# Side-chain swaps in a nanobody against acylphosphatase

The starting design is a nanobody (VHH) that rests its CDR2 and CDR3 loops against a helix and a neighboring strand of its target, an acylphosphatase from Drosophilinae flies. All structures and outcomes here are computational predictions, and none has been measured.

Target sequence: MGIPDIRQLVTLDFEVYGHVQGLNLTKDTRDRCTKAGITGWVKNSKAGTIVGKMQGPKEEVEKMVTWLSSEGSPGCQIDRCELRNQGNLSRLDYKDFAIRF

Starting nanobody: QVQLVESGGGLVQAGGSLRLSCAASGSISIFNSMGWYRQAPGKQRELVAAITVYDFTLYADSVKGRFTISRGNAKNTVYLQMNSLSVEDTAVYYCAAQASPVVILTKNEKDYKYWGQGTQVTVSS

This is the structural model for those sequences.
Amino acid sequence: MGIPDIRQLVTLDFEVYGHVQGLNLTKDTRDRCTKAGITGWVKNSKAGTIVGKMQGPKEEVEKMVTWLSSEGSPGCQIDRCELRNQGNLSRLDYKDFAIRF
Amino acid sequence: QVQLVESGGGLVQAGGSLRLSCAASGSISIFNSMGWYRQAPGKQRELVAAITVYDFTLYADSVKGRFTISRGNAKNTVYLQMNSLSVEDTAVYYCAAQASPVVILTKNEKDYKYWGQGTQVTVSS
């Protein structure tokens, strides 16, 4: 195979509800996204949720959505994951994945 | 009035396969998320699989790799392909749909407003 494989990039906004703050979920999200080549950001919201944006290869973003919707970091109790603004990208808008405040 | 109708249940030998179908009637809107729950005798109802209009999916750990949820071409239609069935998969399987205008992926059955009457799946050894 001599042809570079260019995976489809997607963008997605997310908000995770439940008992999700104070349990390293933002740190674990950053670490997992970084390893997966996903860029964007995550933060704790004033509403007690975790909110963020993920951009990256579709398969990797899907794995993150699954984890955020079901498991999360140890001790998290995930009620639901709300998804908004899903779309395709030709290039990433961020250089890394960062925790915001 | 929305009605969810399941089909495809029945008796199957262990190791076999079944495909469940669910279609909604009475709704003019597309549901943003639909899913399958199951309830075995004496147990609480549990999520099996969910799918959103973005095609994001969620599976129970016990069915991962064996079951596949998919959306049909018809509006508000979902399927559950169940492979490598075992006696522990014996249950009534329910189709469920959310009413939210926001796309939600969730294990919490309270987020699913509409429920079918269920279809029995029995796996014999």

Residues are numbered sequentially along each chain, without an antibody numbering scheme. In the binder's CDR2, Phe56 sits among the target's Leu12, Glu62, Val65 and Leu83, flanked by binder residues Tyr54, Thr57 and Leu58. In CDR3, Val103 and Leu105 form backbone hydrogen bonds with the target strand at Leu83 and Cys81. Each trial is compared with the working design, the best one so far.

## Trial 1: Tyr54Asp and Phe56Tyr

Q: What happens when the binder takes Tyr54Asp and Phe56Tyr together?

A: The pair is predicted to be tolerated, without a gain, so the working design stays. Asp54 trades packing against target Leu83 and Gln86 for a hydrogen bond to Gln86. Tyr56 keeps the old ring's contacts and adds target Val61. The swaps may each be neutral, or they may cancel.

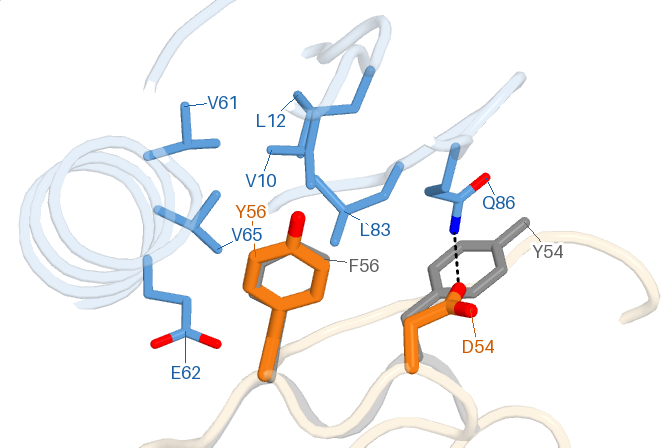
Tyr54Asp and Phe56Tyr, with old side chains in gray, new ones in orange and target residues, including Val61, Leu83 and Gln86, in blue. Throughout, dashed lines are the polar contacts of just the one model drawn; a bond that most other predictions lack is treated as absent in the text.

## Trial 2: Phe56Leu

Q: How does Phe56Leu fare?

A: It ranks worse. Leu56 touches only target Glu62, losing Leu12, Val65 and Leu83, and nearby CDR2 residues lose contacts too. Leucine is hydrophobic but probably too small to fill this patch.

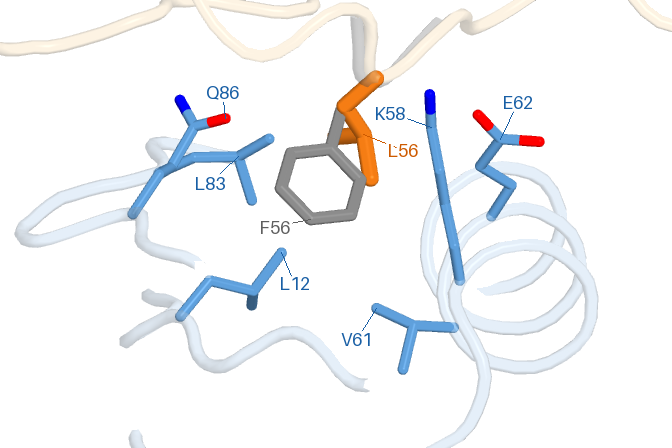
Phe56Leu near target Leu12, Glu62 and Leu83, with the old binder overlaid on the new pose.

## Trial 3: Thr57His and Leu58Trp

Q: What comes of Thr57His with Leu58Trp?

A: The combination is computed to be unfavorable. The backbone hydrogen bond from binder position 57 moves from target Thr66 to Glu62. Where Leu58 lay against target Ser69 and Ser70, Trp58 meets Thr66 and hydrogen-bonds to Ser69. Binder Tyr54 also leaves target Leu83, suggesting that the added bulk displaces the loop.

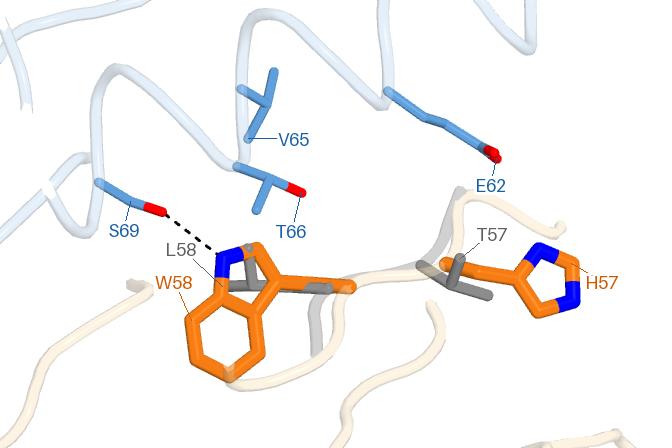
Thr57His and Leu58Trp beside target Glu62, Thr66 and Ser69, with the old binder overlaid on the new pose.

## Trial 4: Thr57Leu

Q: What does Thr57Leu do?

A: It brings a predicted loss. The backbone bond to target Thr66 survives, but binder Tyr54 and Leu58 part from target Leu83 and Ser70, respectively. The cost therefore seems to arise through the neighbors.

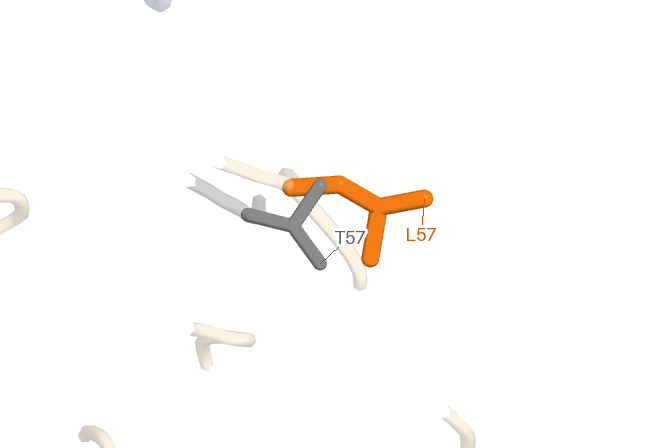
Thr57Leu, with no target residue near enough to be drawn.

## Trial 5: Tyr54Asn

Q: Where does Tyr54Asn rank?

A: It ranks lower. Asn54 touches target Gln86 and hydrogen-bonds to it but no longer reaches Leu83, while binder Leu58 shifts from target Ser70 to Thr66. The polar bond apparently does not repay the lost ring. Asp54 may have paid a similar price in trial 1, masked by its partner swap.

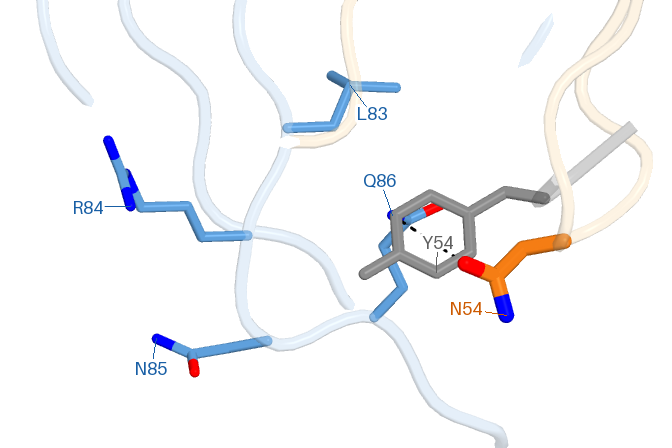
Tyr54Asn alongside target residues Leu83 to Gln86.

## Trial 6: Tyr54Leu and Phe56Trp

Q: What is the effect of Tyr54Leu plus Phe56Trp?

A: This is a large predicted loss. Leu54 keeps target Gln86 but loses Leu83. Trp56 holds the phenylalanine's contacts and adds target Val61, yet the backbone bond from binder Thr57 to target Thr66 disappears. The larger ring may push the loop off the helix, though either swap could be responsible.

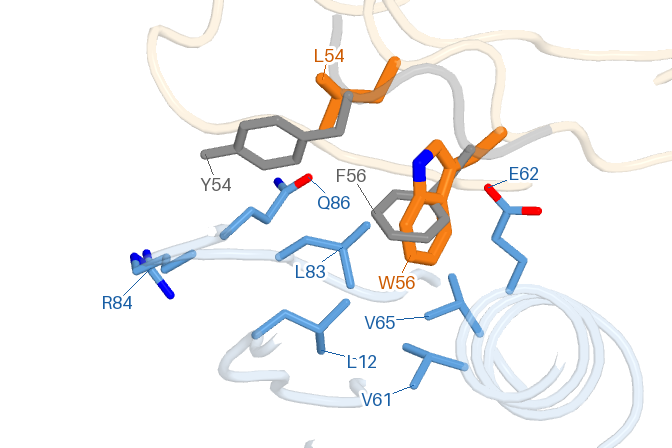
Tyr54Leu and Phe56Trp with target Leu12, Val61, Leu83 and Gln86.

## Trial 7: Phe56Tyr and Lys110Arg

Q: How do Phe56Tyr and Lys110Arg fare together?

A: They rank better, and both enter the working design. Tyr56 retains the ring's contacts and extends to target Val61 and Gln86, plausibly suiting a hydrophobic patch with a polar rim. Binder position 110 makes no lasting target contact before or after. Neither swap can be credited alone.

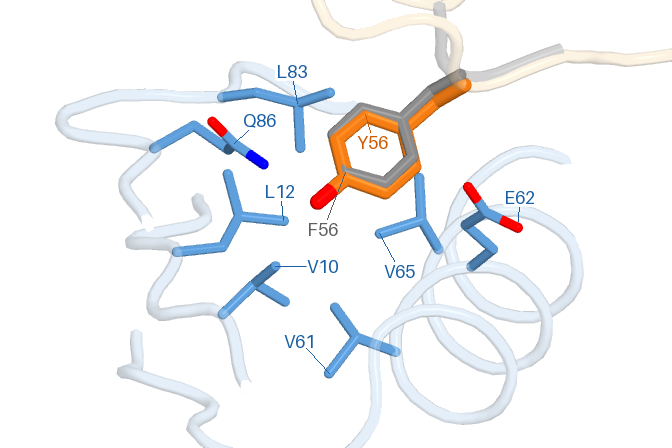
Phe56Tyr among target Leu12, Val61, Val65, Leu83 and Gln86.

## Trial 8: Tyr56Trp and Asp111Arg

Q: What follows from Tyr56Trp with Asp111Arg?

A: The design ranks lower. Trp56 loses target Val65. Where Asp111 only grazed target Asp79 and Arg80, Arg111 forms a salt bridge to Asp79 but also presses its positive charge against Arg80. Repulsion, a poorer ring fit or both may outweigh the bridge.

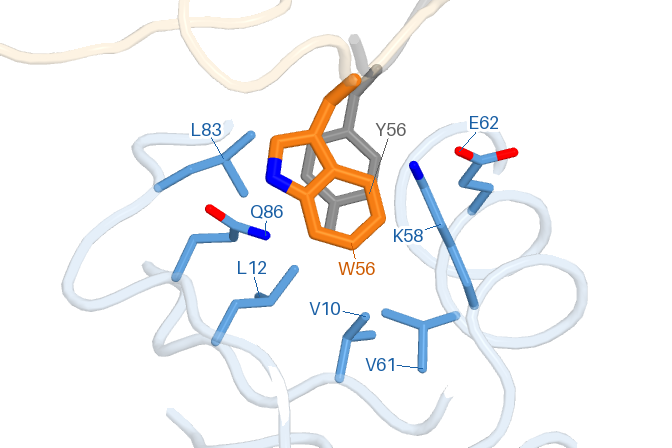
Tyr56Trp among target Leu12, Val61, Glu62 and Leu83.

## Trial 9: Val53Ile and Tyr56Asn

Q: What about Val53Ile and Tyr56Asn?

A: Together they are predicted to be severely damaging. Binder position 53 has no stable target contact in either form. Asn56 keeps only target Val65 and Leu83, so placing a small polar group in this largely hydrophobic patch is the likelier cause.

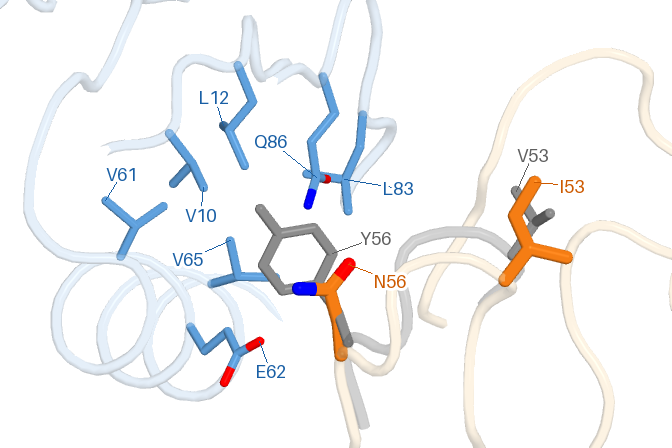
Val53Ile and Tyr56Asn with target Leu12, Val65 and Leu83.

## Trial 10: Asn108Met

Q: How does Asn108Met compare?

A: It ranks about level and is not kept. A hydrogen bond to the backbone of target Asp79 gives way to packing against the same residue, apparently an even exchange.

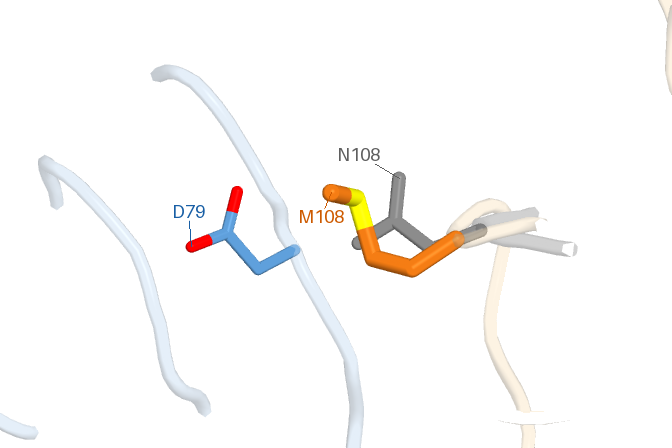
Asn108Met next to target Asp79.

## Trial 11: Thr52Ser and Val103Ile

Q: What do Thr52Ser and Val103Ile bring?

A: They rank far worse. Ser52 loses threonine's faint contact with target Leu83, while Ile103 preserves valine's backbone bond and packing there. Binder Tyr56 loses target Gln86. These modest changes do not explain so large a drop.

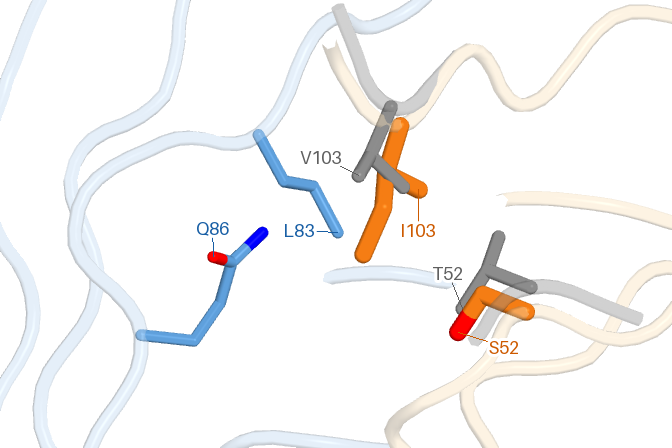
Thr52Ser and Val103Ile near target Leu83 and Gln86.

## Trial 12: Val102Trp

Q: What is the result of Val102Trp?

A: It is computed to be strongly unfavorable. Trp102 lies against target Glu82 and Arg84, as valine did, and binder Ile104 gains contact with Glu82. The contacts leave the loss unexplained, though valine's preference for extended backbones may matter beside the target strand.

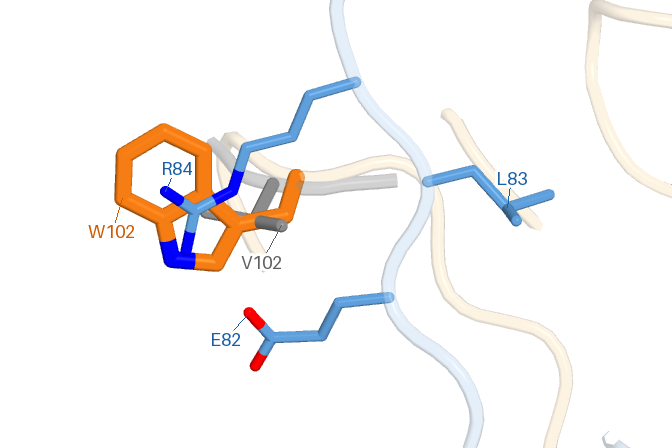
Val102Trp beside target Glu82, Leu83 and Arg84.

## Trial 13: Tyr56Met and Thr106Tyr

Q: How does the design respond to Tyr56Met and Thr106Tyr?

A: It ranks far lower. The swaps remove the binder's ring at position 56 and the threonine that engaged target Asp79 and Arg80. The new complex is modelled too uncertainly to say which contacts replace theirs.

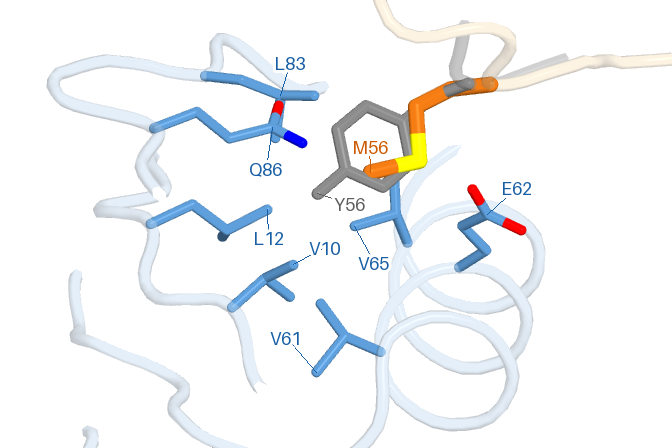
Tyr56Met with target Leu12, Val61, Val65 and Leu83.

## Trial 14: Ala99Asp and Asn108Lys

Q: What happens with Ala99Asp and Asn108Lys?

A: The pair is predicted to be advantageous and joins the working design. Binder position 99 has no persistent target contact either way. Lys108 packs against target Asp79 in place of asparagine's hydrogen bond to its backbone. A positive charge near this acid may help, but no salt bridge appears, and Asp99 could contribute indirectly.

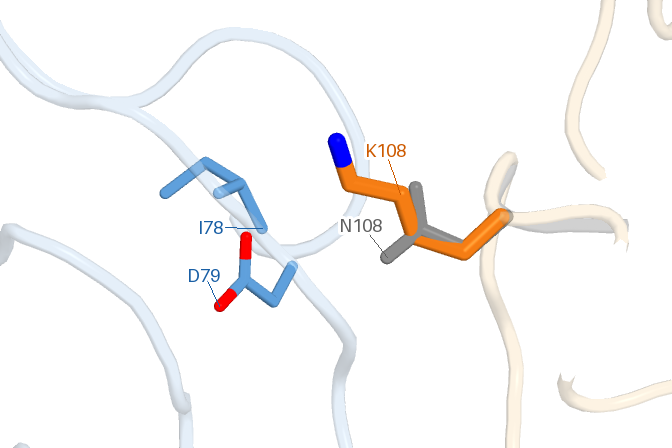
Asn108Lys near target Ile78 and Asp79.

## Trial 15: Leu58Ile

Q: Where does Leu58Ile leave the design?

A: It ranks worse. Both side chains touch target Ser69 and Ser70, so the contacts offer no explanation. Isoleucine branches closer to the backbone and may fit the helix surface less comfortably.

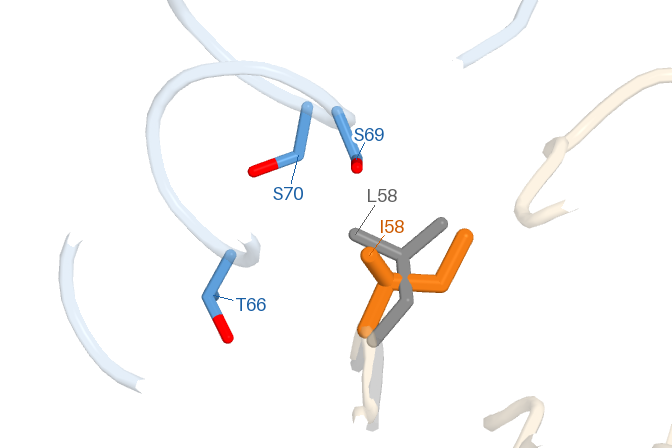
Leu58Ile against target Thr66, Ser69 and Ser70.

## Trial 16: Asp111Phe

Q: What does Asp111Phe do?

A: It yields a predicted gain and is carried forward. Asp111 only brushed target Arg80, whereas Phe111 packs against both Asp79 and Arg80. Binder Arg110 now forms a salt bridge with target Asp79. An uncharged ring can probably cover this oppositely charged pair without repelling either member.

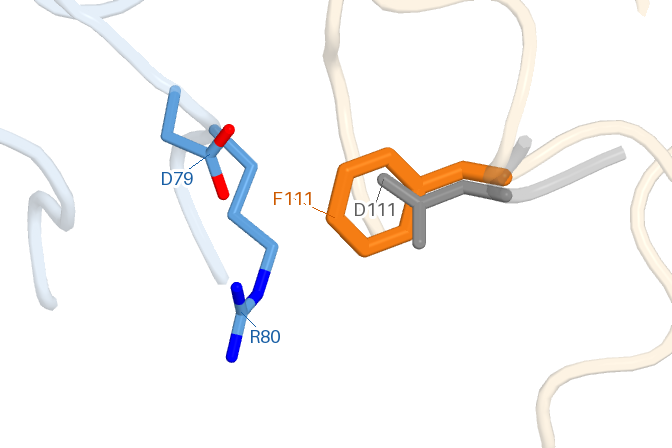
Asp111Phe beside target Asp79 and Arg80.

## Trial 17: Val103Pro and Thr106Arg

Q: What comes of Val103Pro with Thr106Arg?

A: The predicted loss is large. Pro103 retains a backbone bond to target Leu83 but stops packing against it. Arg106 keeps the bond to target Asp79's backbone while bringing like charge close to Arg80. Binder Lys108 loses its packing on Asp79, Arg110 its salt bridge, and Phe111 its contact with Arg80. Both swaps are plausible causes.

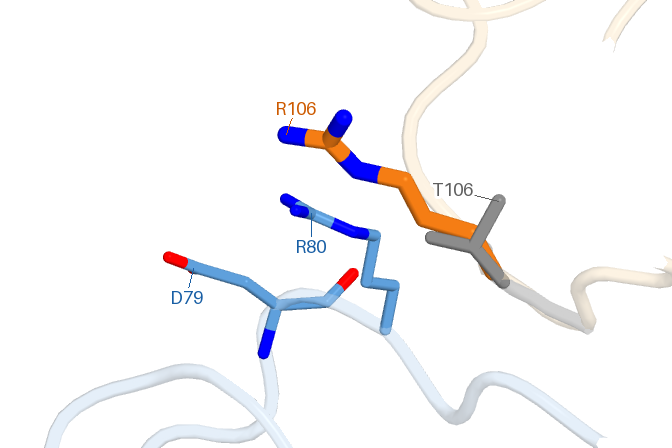
Thr106Arg next to target Asp79 and Arg80.

## Trial 18: Tyr56Phe

Q: How does the reversal Tyr56Phe fare?

A: It is predicted to be tolerated, ranking about the same, so Tyr56 stays. Phe56 gives up only target Gln86. In this background, the ring seems to matter much more than its hydroxyl.

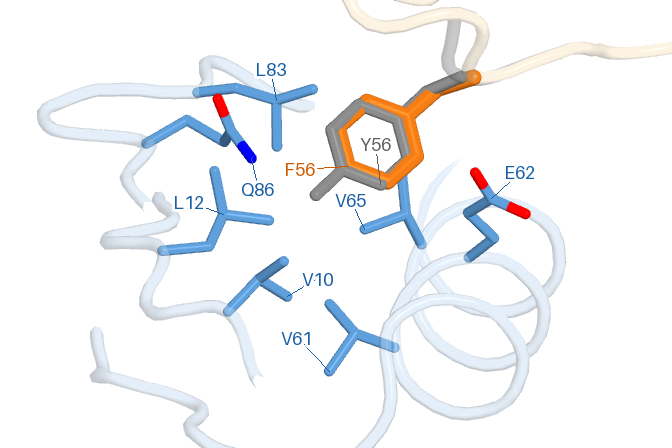
Tyr56Phe among target Leu12, Val61, Leu83 and Gln86.

## Trial 19: Tyr56Phe and Thr57Tyr

Q: What if Tyr56Phe comes with Thr57Tyr?

A: The ranking is essentially unchanged, and neither swap is kept. Phe56 again loses target Gln86. Tyr57 preserves the backbone bond to target Thr66 and adds packing against Glu62, with no evident benefit.

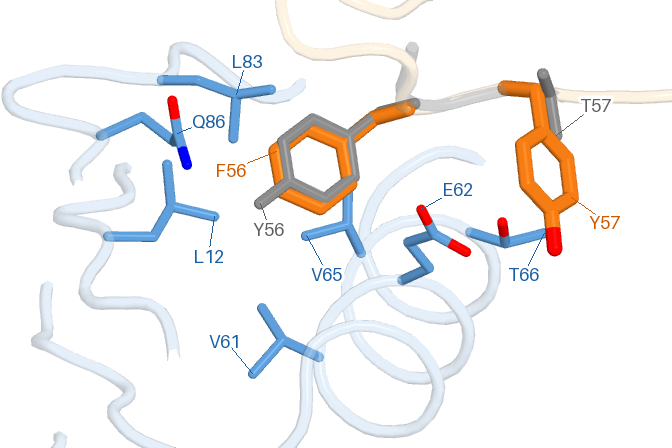
Tyr56Phe and Thr57Tyr near target Glu62, Thr66 and Gln86.

## The resulting design

The best design overall comes from trial 16 and ranks far higher than the start, with a confidently predicted interface. It carries Phe56Tyr, Ala99Asp, Asn108Lys, Lys110Arg and Asp111Phe.

Final nanobody: QVQLVESGGGLVQAGGSLRLSCAASGSISIFNSMGWYRQAPGKQRELVAAITVYDYTLYADSVKGRFTISRGNAKNTVYLQMNSLSVEDTAVYYCAAQDSPVVILTKKERFYKYWGQGTQVTVSS

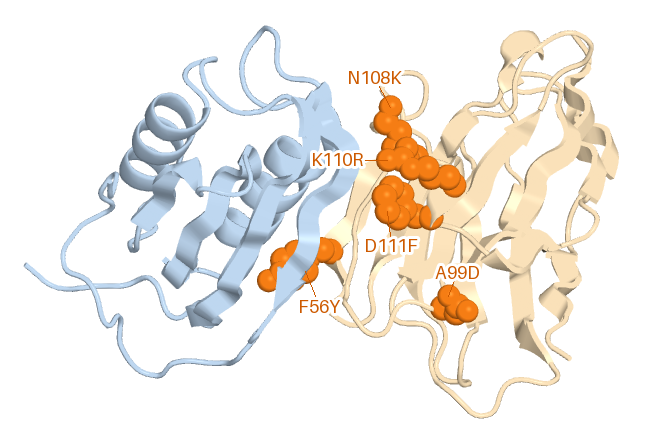
The whole final complex, with the target in pale blue, the binder in pale orange and side chains that differ from the start as orange spheres.

## What this target wants from a binder

In CDR2, the predictions favor tyrosine or phenylalanine at binder position 56, filling the patch around target Leu12, Val61, Val65 and Leu83. Leucine there ranks lower, as do paired swaps containing asparagine, methionine or tryptophan. They also favor keeping binder Tyr54, Leu58 and the backbone bond from position 57 to target Thr66.

In CDR3, they favor backbone pairing through binder Val103 and Leu105, with compact Val102 and Thr106 alongside. Around target Asp79 and Arg80, the preferred arrangement is an uncharged ring at binder position 111, with Lys108 and Arg110 facing Asp79, although those two swaps are never tested alone.

The predictions argue against tryptophan at binder position 102 and, less directly, against positive charge beside target Arg80. Even conservative swaps such as Leu58Ile deserve caution, since a design can keep its contacts and still rank lower.